The target was a putative ModE-family transcriptional regulator from Desulfobacteraceae.

Target sequence: MGNTHEKLRIKLWIECETGDSIFGEGQMRILETIQEQGSINAAAKTLKMGYRSMWGRLRKMEKRLGKPLLERHKGGAEGGHSDLTPEALEMIDKFKRLRLEIAEASETIFRQIYH

Starting nanobody (VHH), numbered sequentially along the chain rather than by an antibody scheme: QVQLVESGGGLVQAGGSLRLSCAASGRTYRILYMGWFRQAPGKEREIVGAIKWSFGDTYYADSVRGRVTISRDYAQNTVYLQMNSLKPEDTAVYYCAAKDVRRRGSSLPPSLFDYWGQGTQVTVSS

Structure prediction before any mutation:
Amino acid sequence: MGNTHEKLRIKLWIECETGDSIFGEGQMRILETIQEQGSINAAAKTLKMGYRSMWGRLRKMEKRLGKPLLERHKGGAEGGHSDLTPEALEMIDKFKRLRLEIAEASETIFRQIYH
Amino acid sequence: QVQLVESGGGLVQAGGSLRLSCAASGRTYRILYMGWFRQAPGKEREIVGAIKWSFGDTYYADSVRGRVTISRDYAQNTVYLQMNSLKPEDTAVYYCAAKDVRRRGSSLPPSLFDYWGQGTQVTVSS
């Protein structure tokens, strides 16, 4: 290894032909947090985002993807909970596979070009 | 399926340092958290710390805060536990574990981790 340790960082997202983001790391973080926390409200608190802002992002994601991303379940006094749909989980799986493949390949390419 | 293999355990004197490694293989893109747990003889398995795999957010148990650092090499599917200022009380079997993105729940108890390594012994002599 050389005496200076440089590290390549990559941000990744998928766009439609109009240039609008369809899915990326930010959207993945939101969905993973909802699945972990069990509710949109709890996820919004964890991510320090307003509840209505979280809803707006979720609706925008669903519209751009043409797929439902959440299955909502009403709860009693504790409130409801939300699950990711199978489609949302598959999208996360595919995006994470893409990120991993790119990260692995980019290490090799980076070293070839920058030594 | 995700397989985890720990390495780096051993005997170290009090005040010393040790770095544990955990290599993940299989469907590693399913990992939400990678974490380190430990179990001393006669005690329950307890969290040492965890890292949210995709984004690098870390959590540390109070008993080790300030003395351990979790880091990861995302491209190599490897997580590290750097332990410093080791005490005899840190003697335990250390386990690497991973929480699947499909697993619900926000806390980090052992029951919410889906994949486990076989463990590596760390012994801190006085």

All structures and binding outcomes here were computed, and none was measured.

The first mutant was Leu32Asn in CDR1, where the leucine rested against target Glu32. Predicted binding was essentially unchanged, so the starting design remained the current lead. Asn32 only grazed target Glu32, Glu36 and Lys96, which suggests that the leucine's packing had contributed little.

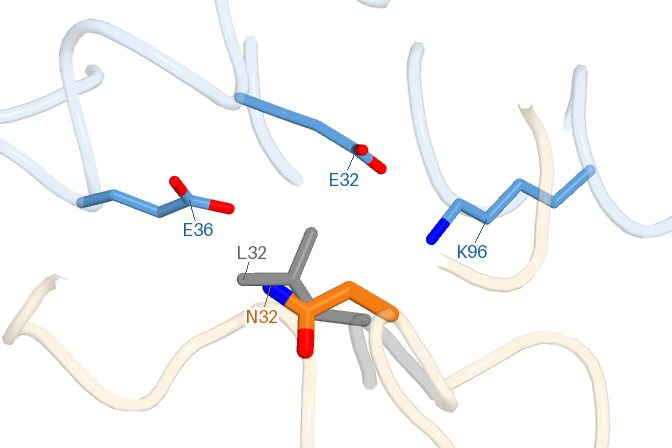
Leu32Asn beside target Glu32, Glu36 and Lys96, with the old side chain in gray, the new one in orange and target residues in blue. These views use one predicted model apiece and draw its polar contacts as dashes; the text follows the consensus of the predictions, so the two can differ.

Asp57Glu lengthened a CDR2 side chain that formed a salt bridge with target Arg29. It made no real difference to predicted binding and was not kept. Glu57 formed the same bridge, so either acid apparently could reach. Elsewhere, binder Ala75 met target Glu107, and binder Lys52 no longer sat near the like charge of target Arg29.

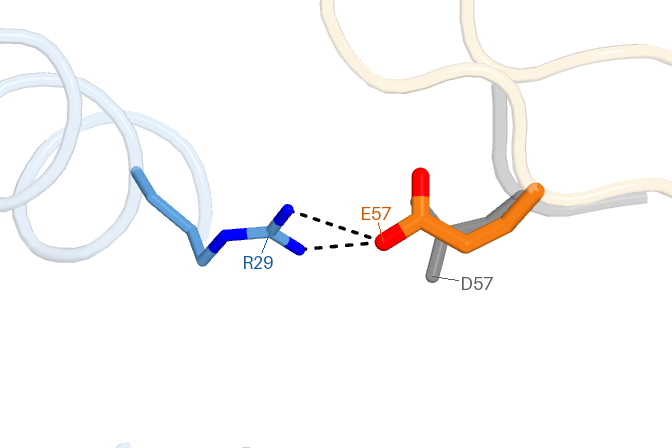
Asp57Glu next to target Arg29.

Val101Lys/Ser106Arg added positive charge to CDR3, where Val101 lay against target Glu32 and Ser106 shared a backbone-to-backbone hydrogen bond with target Glu36. The pair was predicted to impair binding severely and was dropped. The mutant could not be placed reliably on the target, leaving its contacts unknown. Long side chains may have crowded the loop despite the acidic surface nearby, but neither change was tested alone.

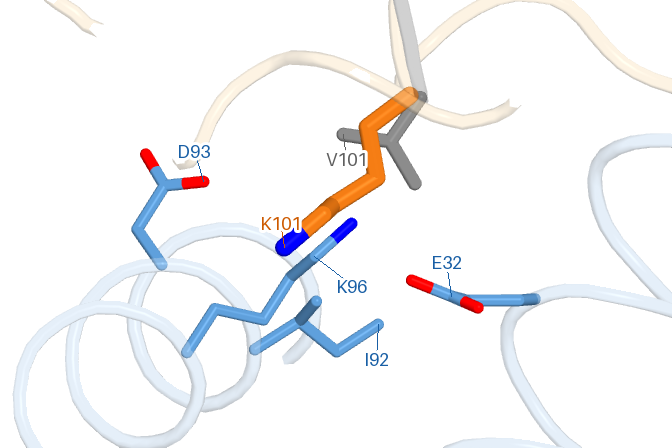
Val101Lys overlaid on the earlier design's pose, with target Glu32, Ile92, Asp93 and Lys96.

Next came Lys99Arg in CDR3, at a lysine that only brushed target Glu36. This change was predicted to improve binding, and the mutant became the current lead. The arginine was just as marginal a contact for Glu36. Binder Lys52 was no longer close to target Arg29, but that had also happened with Asp57Glu without benefit, so the contacts did not explain the gain.

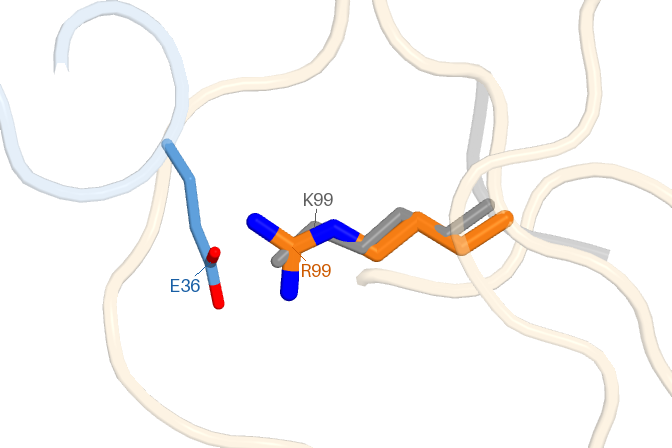
The binder's Lys99Arg change near target Glu36.

Ser54Gly/Arg104Trp altered two loops. In CDR2, Ser54 hydrogen-bonded to target Lys96 and, through its backbone, to target Arg99. In CDR3, Arg104 lay against target Gly38 and His81 and formed a salt bridge with Asp83. A large impairment of binding was predicted, and the current lead stayed. No trustworthy bound arrangement emerged. Tryptophan cannot form a salt bridge, while glycine lacks a hydroxyl and loosens the backbone, so either could have been responsible.

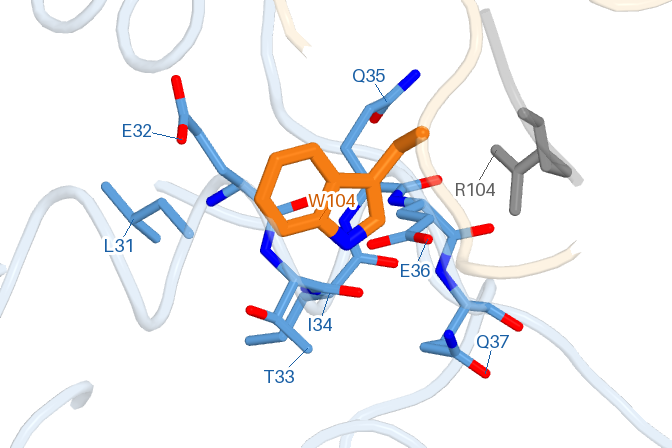
Arg104Trp superimposed on the earlier design's pose, beside target Leu31 through Gln37.

Leu32Phe/Asp57Glu revisited two binder positions: Leu32, now touching target Glu32 and Glu36, and Asp57, still paired with target Arg29. Together the changes were predicted to improve binding, and both joined Lys99Arg in the current lead. Phe32 and Glu57 kept their predecessors' partners. Since Asp57Glu alone had been neutral, the broader packing surface of the ring was the likelier cause, although that earlier test lacked Lys99Arg and a joint effect remained possible.

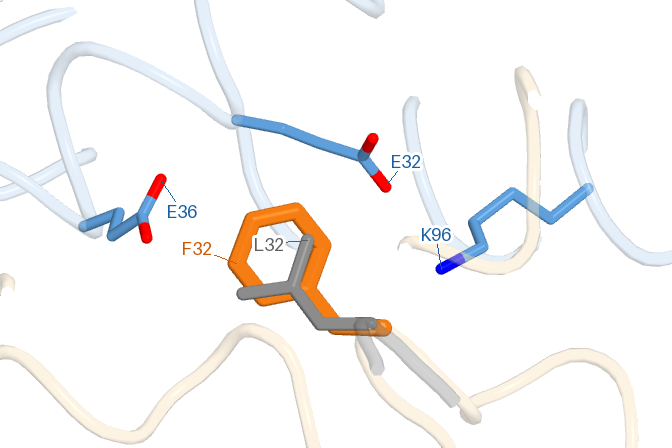
Leu32Phe with target Glu32, Glu36 and Lys96.

Gly105Ser gave a side chain to a CDR3 residue whose backbone hydrogen-bonded to that of target Glu36. It was predicted to impair binding sharply and was discarded. Ser105 lost the bond and hardly reached Glu36. Binder Val101 also came away from target Glu32, and binder Arg102 from target Gln35 and Leu89. Glycine probably allowed a backbone shape or close approach on which much of the loop depended.

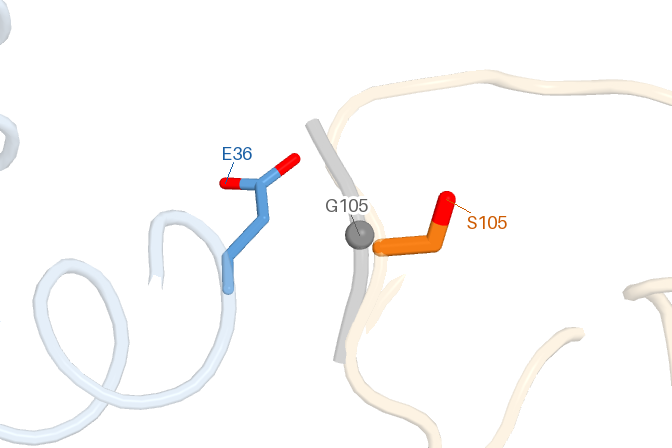
Gly105Ser beside target Glu36.

Ile31Tyr/Phe32Tyr changed neighbors in CDR1. The Ile31 backbone hydrogen-bonded to target Lys96, while Phe32 leaned on target Glu32 and Glu36. The prediction was for greatly impaired binding, so neither change was kept. Those local contacts survived, and Tyr32 even added a hydrogen bond to Glu36. However, binder Tyr74 lost its packing against target Arg99, and binder Arg102 its salt bridge with target Asp93. Extra bulk at either position may have shifted how the nanobody sat.

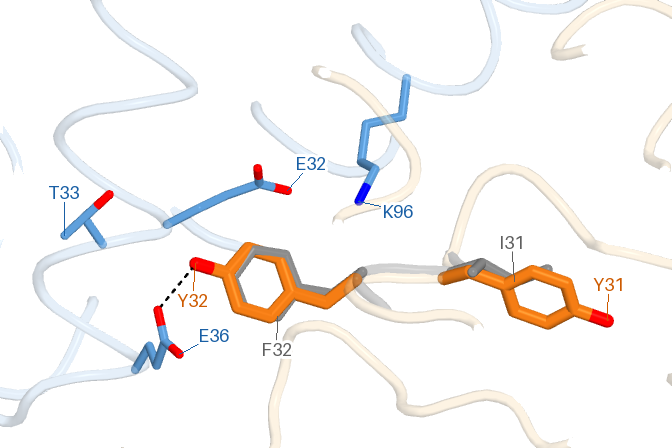
Ile31Tyr/Phe32Tyr with target Glu32, Thr33, Glu36 and Lys96.

Tyr29Val shrank a CDR1 residue that lay along target Lys96 and Arg97. It was predicted to impair binding and was set aside. Val29 still touched both, adding contact with target Asp93 and a backbone hydrogen bond to Lys96, but binder Arg102 lost its bridge to Asp93. That loss, or poorer coverage of the long basic side chains without the ring, may have outweighed the additions.

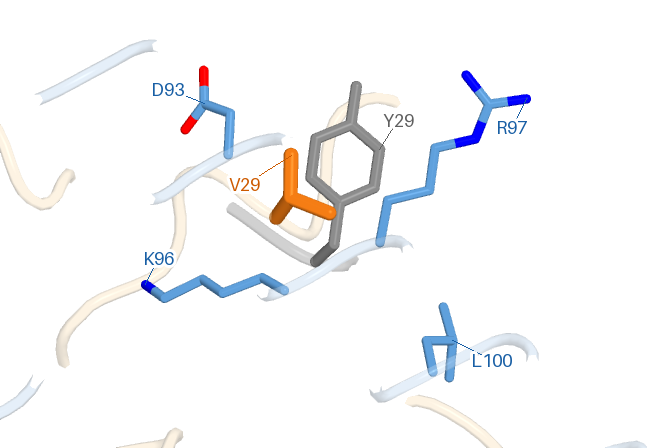
Tyr29Val among target Asp93, Lys96, Arg97 and Leu100.

Arg103Lys replaced a CDR3 residue with no consistent partner on the target. Predicted binding held about level, and the current lead was retained. Lys103 found no lasting partner either, although binder Val101 gained contact with target Gln35. Keeping the charge at a position outside the contact surface presumably disturbed little.

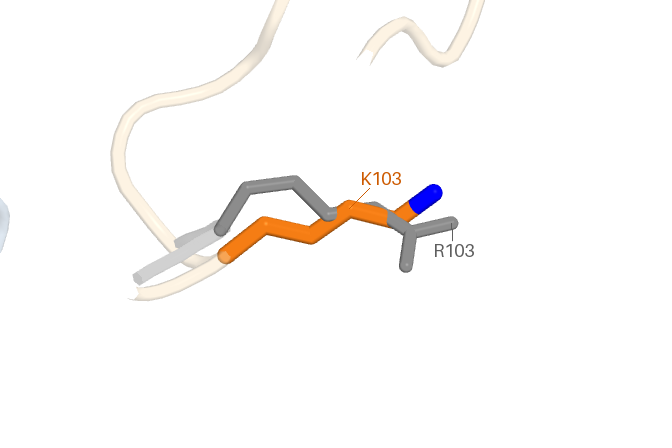
Arg103Lys, with no target residue near enough to draw.

In CDR2, Lys52Arg changed a residue that formed a salt bridge with target Glu36. The predicted effect on binding was negligible, and the lysine stayed. Arg52 gave up the bridge for hydrogen bonds to target Thr33 and the backbone of target Arg29, coming close to that residue's positive charge. Binder Ser54 gained a hydrogen bond to target Arg99, and binder Val101 touched target Gln35. Gains and losses seem to have canceled.

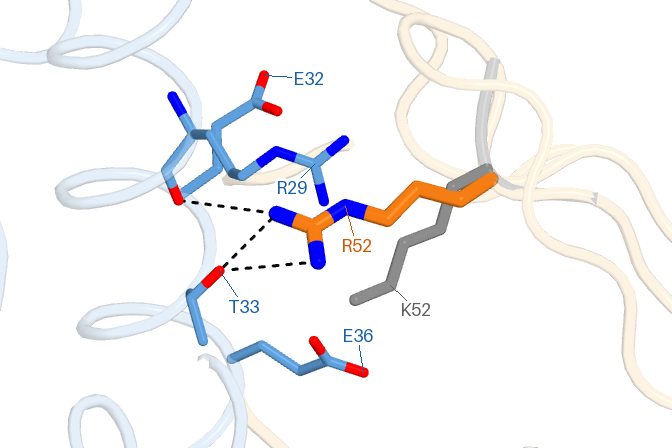
Lys52Arg with target Arg29, Glu32, Thr33 and Glu36.

Arg102Lys/Arg104Lys swapped two CDR3 arginines. Arg102 had a backbone hydrogen bond to target Gln35, packing against Leu89 and a salt bridge with Asp93. Arg104 touched target Gly38 and His81, hydrogen-bonded to the histidine and paired with Asp83. This mutant was predicted to impair binding and was not taken forward. Lys102 kept only the backbone bond. Lys104 held on to Asp83 but left Gly38 and His81 for Gln35, while binder Tyr29 picked up contact with target Asp93. At one or both positions, arginine's reach and flat guanidinium group probably mattered beyond its charge.

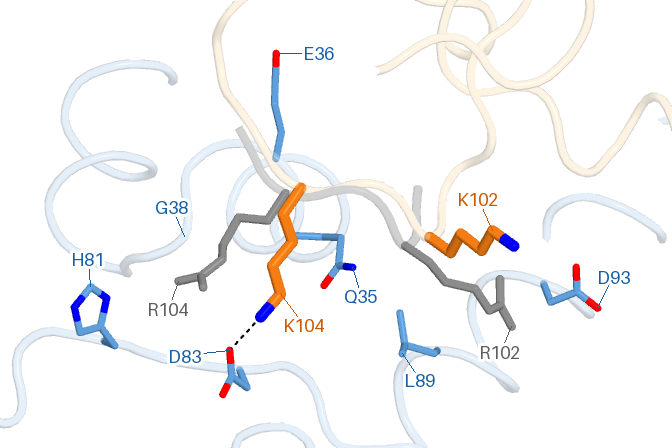
Arg102Lys/Arg104Lys with target Gln35, Glu36, Gly38, His81, Asp83, Leu89 and Asp93.

Ser54Gln lengthened the CDR2 residue whose backbone hydrogen-bonded to target Arg99. Binding was predicted to be heavily impaired, and the serine was retained. There was no dependable pose from which to read contacts. With the backbone so near the target, there may have been too little room for glutamine.

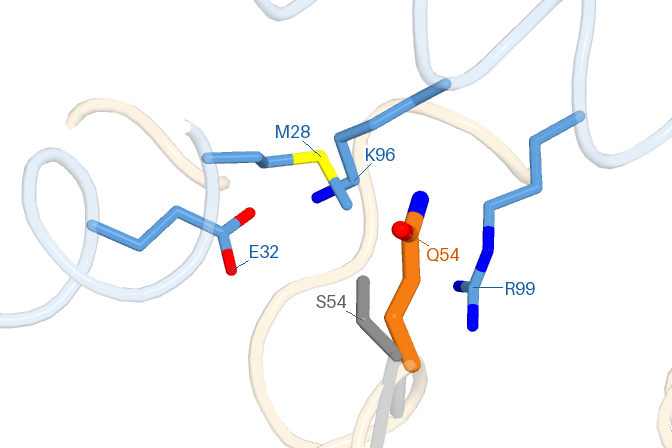
Ser54Gln placed on the earlier design's pose, with target Met28, Glu32, Lys96 and Arg99.

Glu57Phe/Arg104Asp changed the binder's salt-bridge partners for target Arg29 and Asp83, respectively; Arg104 also contacted target Gly38 and His81. The combination was predicted to impair binding drastically and was rejected. Its position on the target was too uncertain to interpret. Phenylalanine removed one complementary charge and aspartate would be expected to repel Asp83, but their contributions could not be separated.

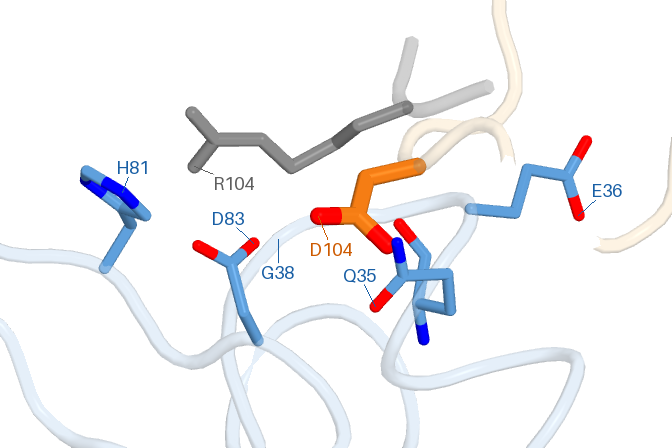
Arg104Asp overlaid on the earlier design's pose, with target Gln35, Glu36, Gly38, His81 and Asp83.

Ile31Val trimmed the CDR1 residue that hydrogen-bonded to target Lys96 through its backbone. Binding was predicted to stay much the same, and the change was not adopted. Val31 preserved the bond, as might be expected for a main-chain contact. Elsewhere, binder Tyr29 reached target Leu100, binder Ser54 bonded to target Lys96, and binder Arg104 traded its contacts with target His81 for packing against Asp83, apparently an even exchange.

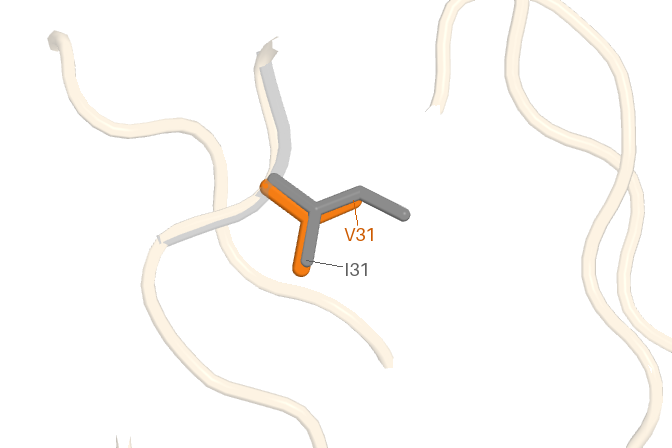
Ile31Val, with no target residue close enough to be shown.

The best design overall was Leu32Phe/Asp57Glu/Lys99Arg. It was predicted to improve binding greatly over the start, with moderate confidence in the modelled interface.

Final sequence: QVQLVESGGGLVQAGGSLRLSCAASGRTYRIFYMGWFRQAPGKEREIVGAIKWSFGETYYADSVRGRVTISRDYAQNTVYLQMNSLKPEDTAVYYCAARDVRRRGSSLPPSLFDYWGQGTQVTVSS

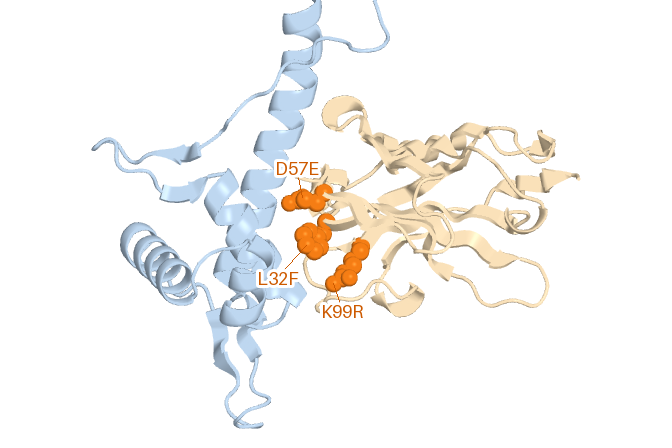
The whole final complex, with the target in pale blue, the binder in pale orange and the side chains that differ from the start as orange spheres.

Taken together, the predictions favored a binder that matched this target's charges position by position. In CDR3, that meant Arg102 facing target Asp93 and Leu89, Arg104 facing target Asp83 and His81, and Gly105 against the backbone of target Glu36. Arginine was also preferred to lysine at binder position 99, for unclear reasons. In CDR2, either acid at 57 suited target Arg29, lysine or arginine served at 52, and serine was best left at 54. In CDR1, the favored residues were Tyr29 along target Lys96 and Arg97, isoleucine or valine at 31, and probably Phe32 over target Glu32 and Glu36.

Other parts of the modelled interface were never varied, so their preferences remained unknown. These included binder Arg30 with target Asp93, binder Tyr33 with target Glu36, binder Phe55 against target Glu25, Met28 and Arg29, and framework residues Tyr74 to Asn77 along the target helix from Arg99 to Glu107.

The predictions argued against serine at binder position 105, glutamine at 54 and valine at 29. They also disfavored paired tyrosines at 31 and 32, paired basic residues at 101 and 106, and every combination that replaced Arg104. New local contacts did not rescue any mutant that lost the salt bridge between binder Arg102 and target Asp93, making that pairing a priority to preserve.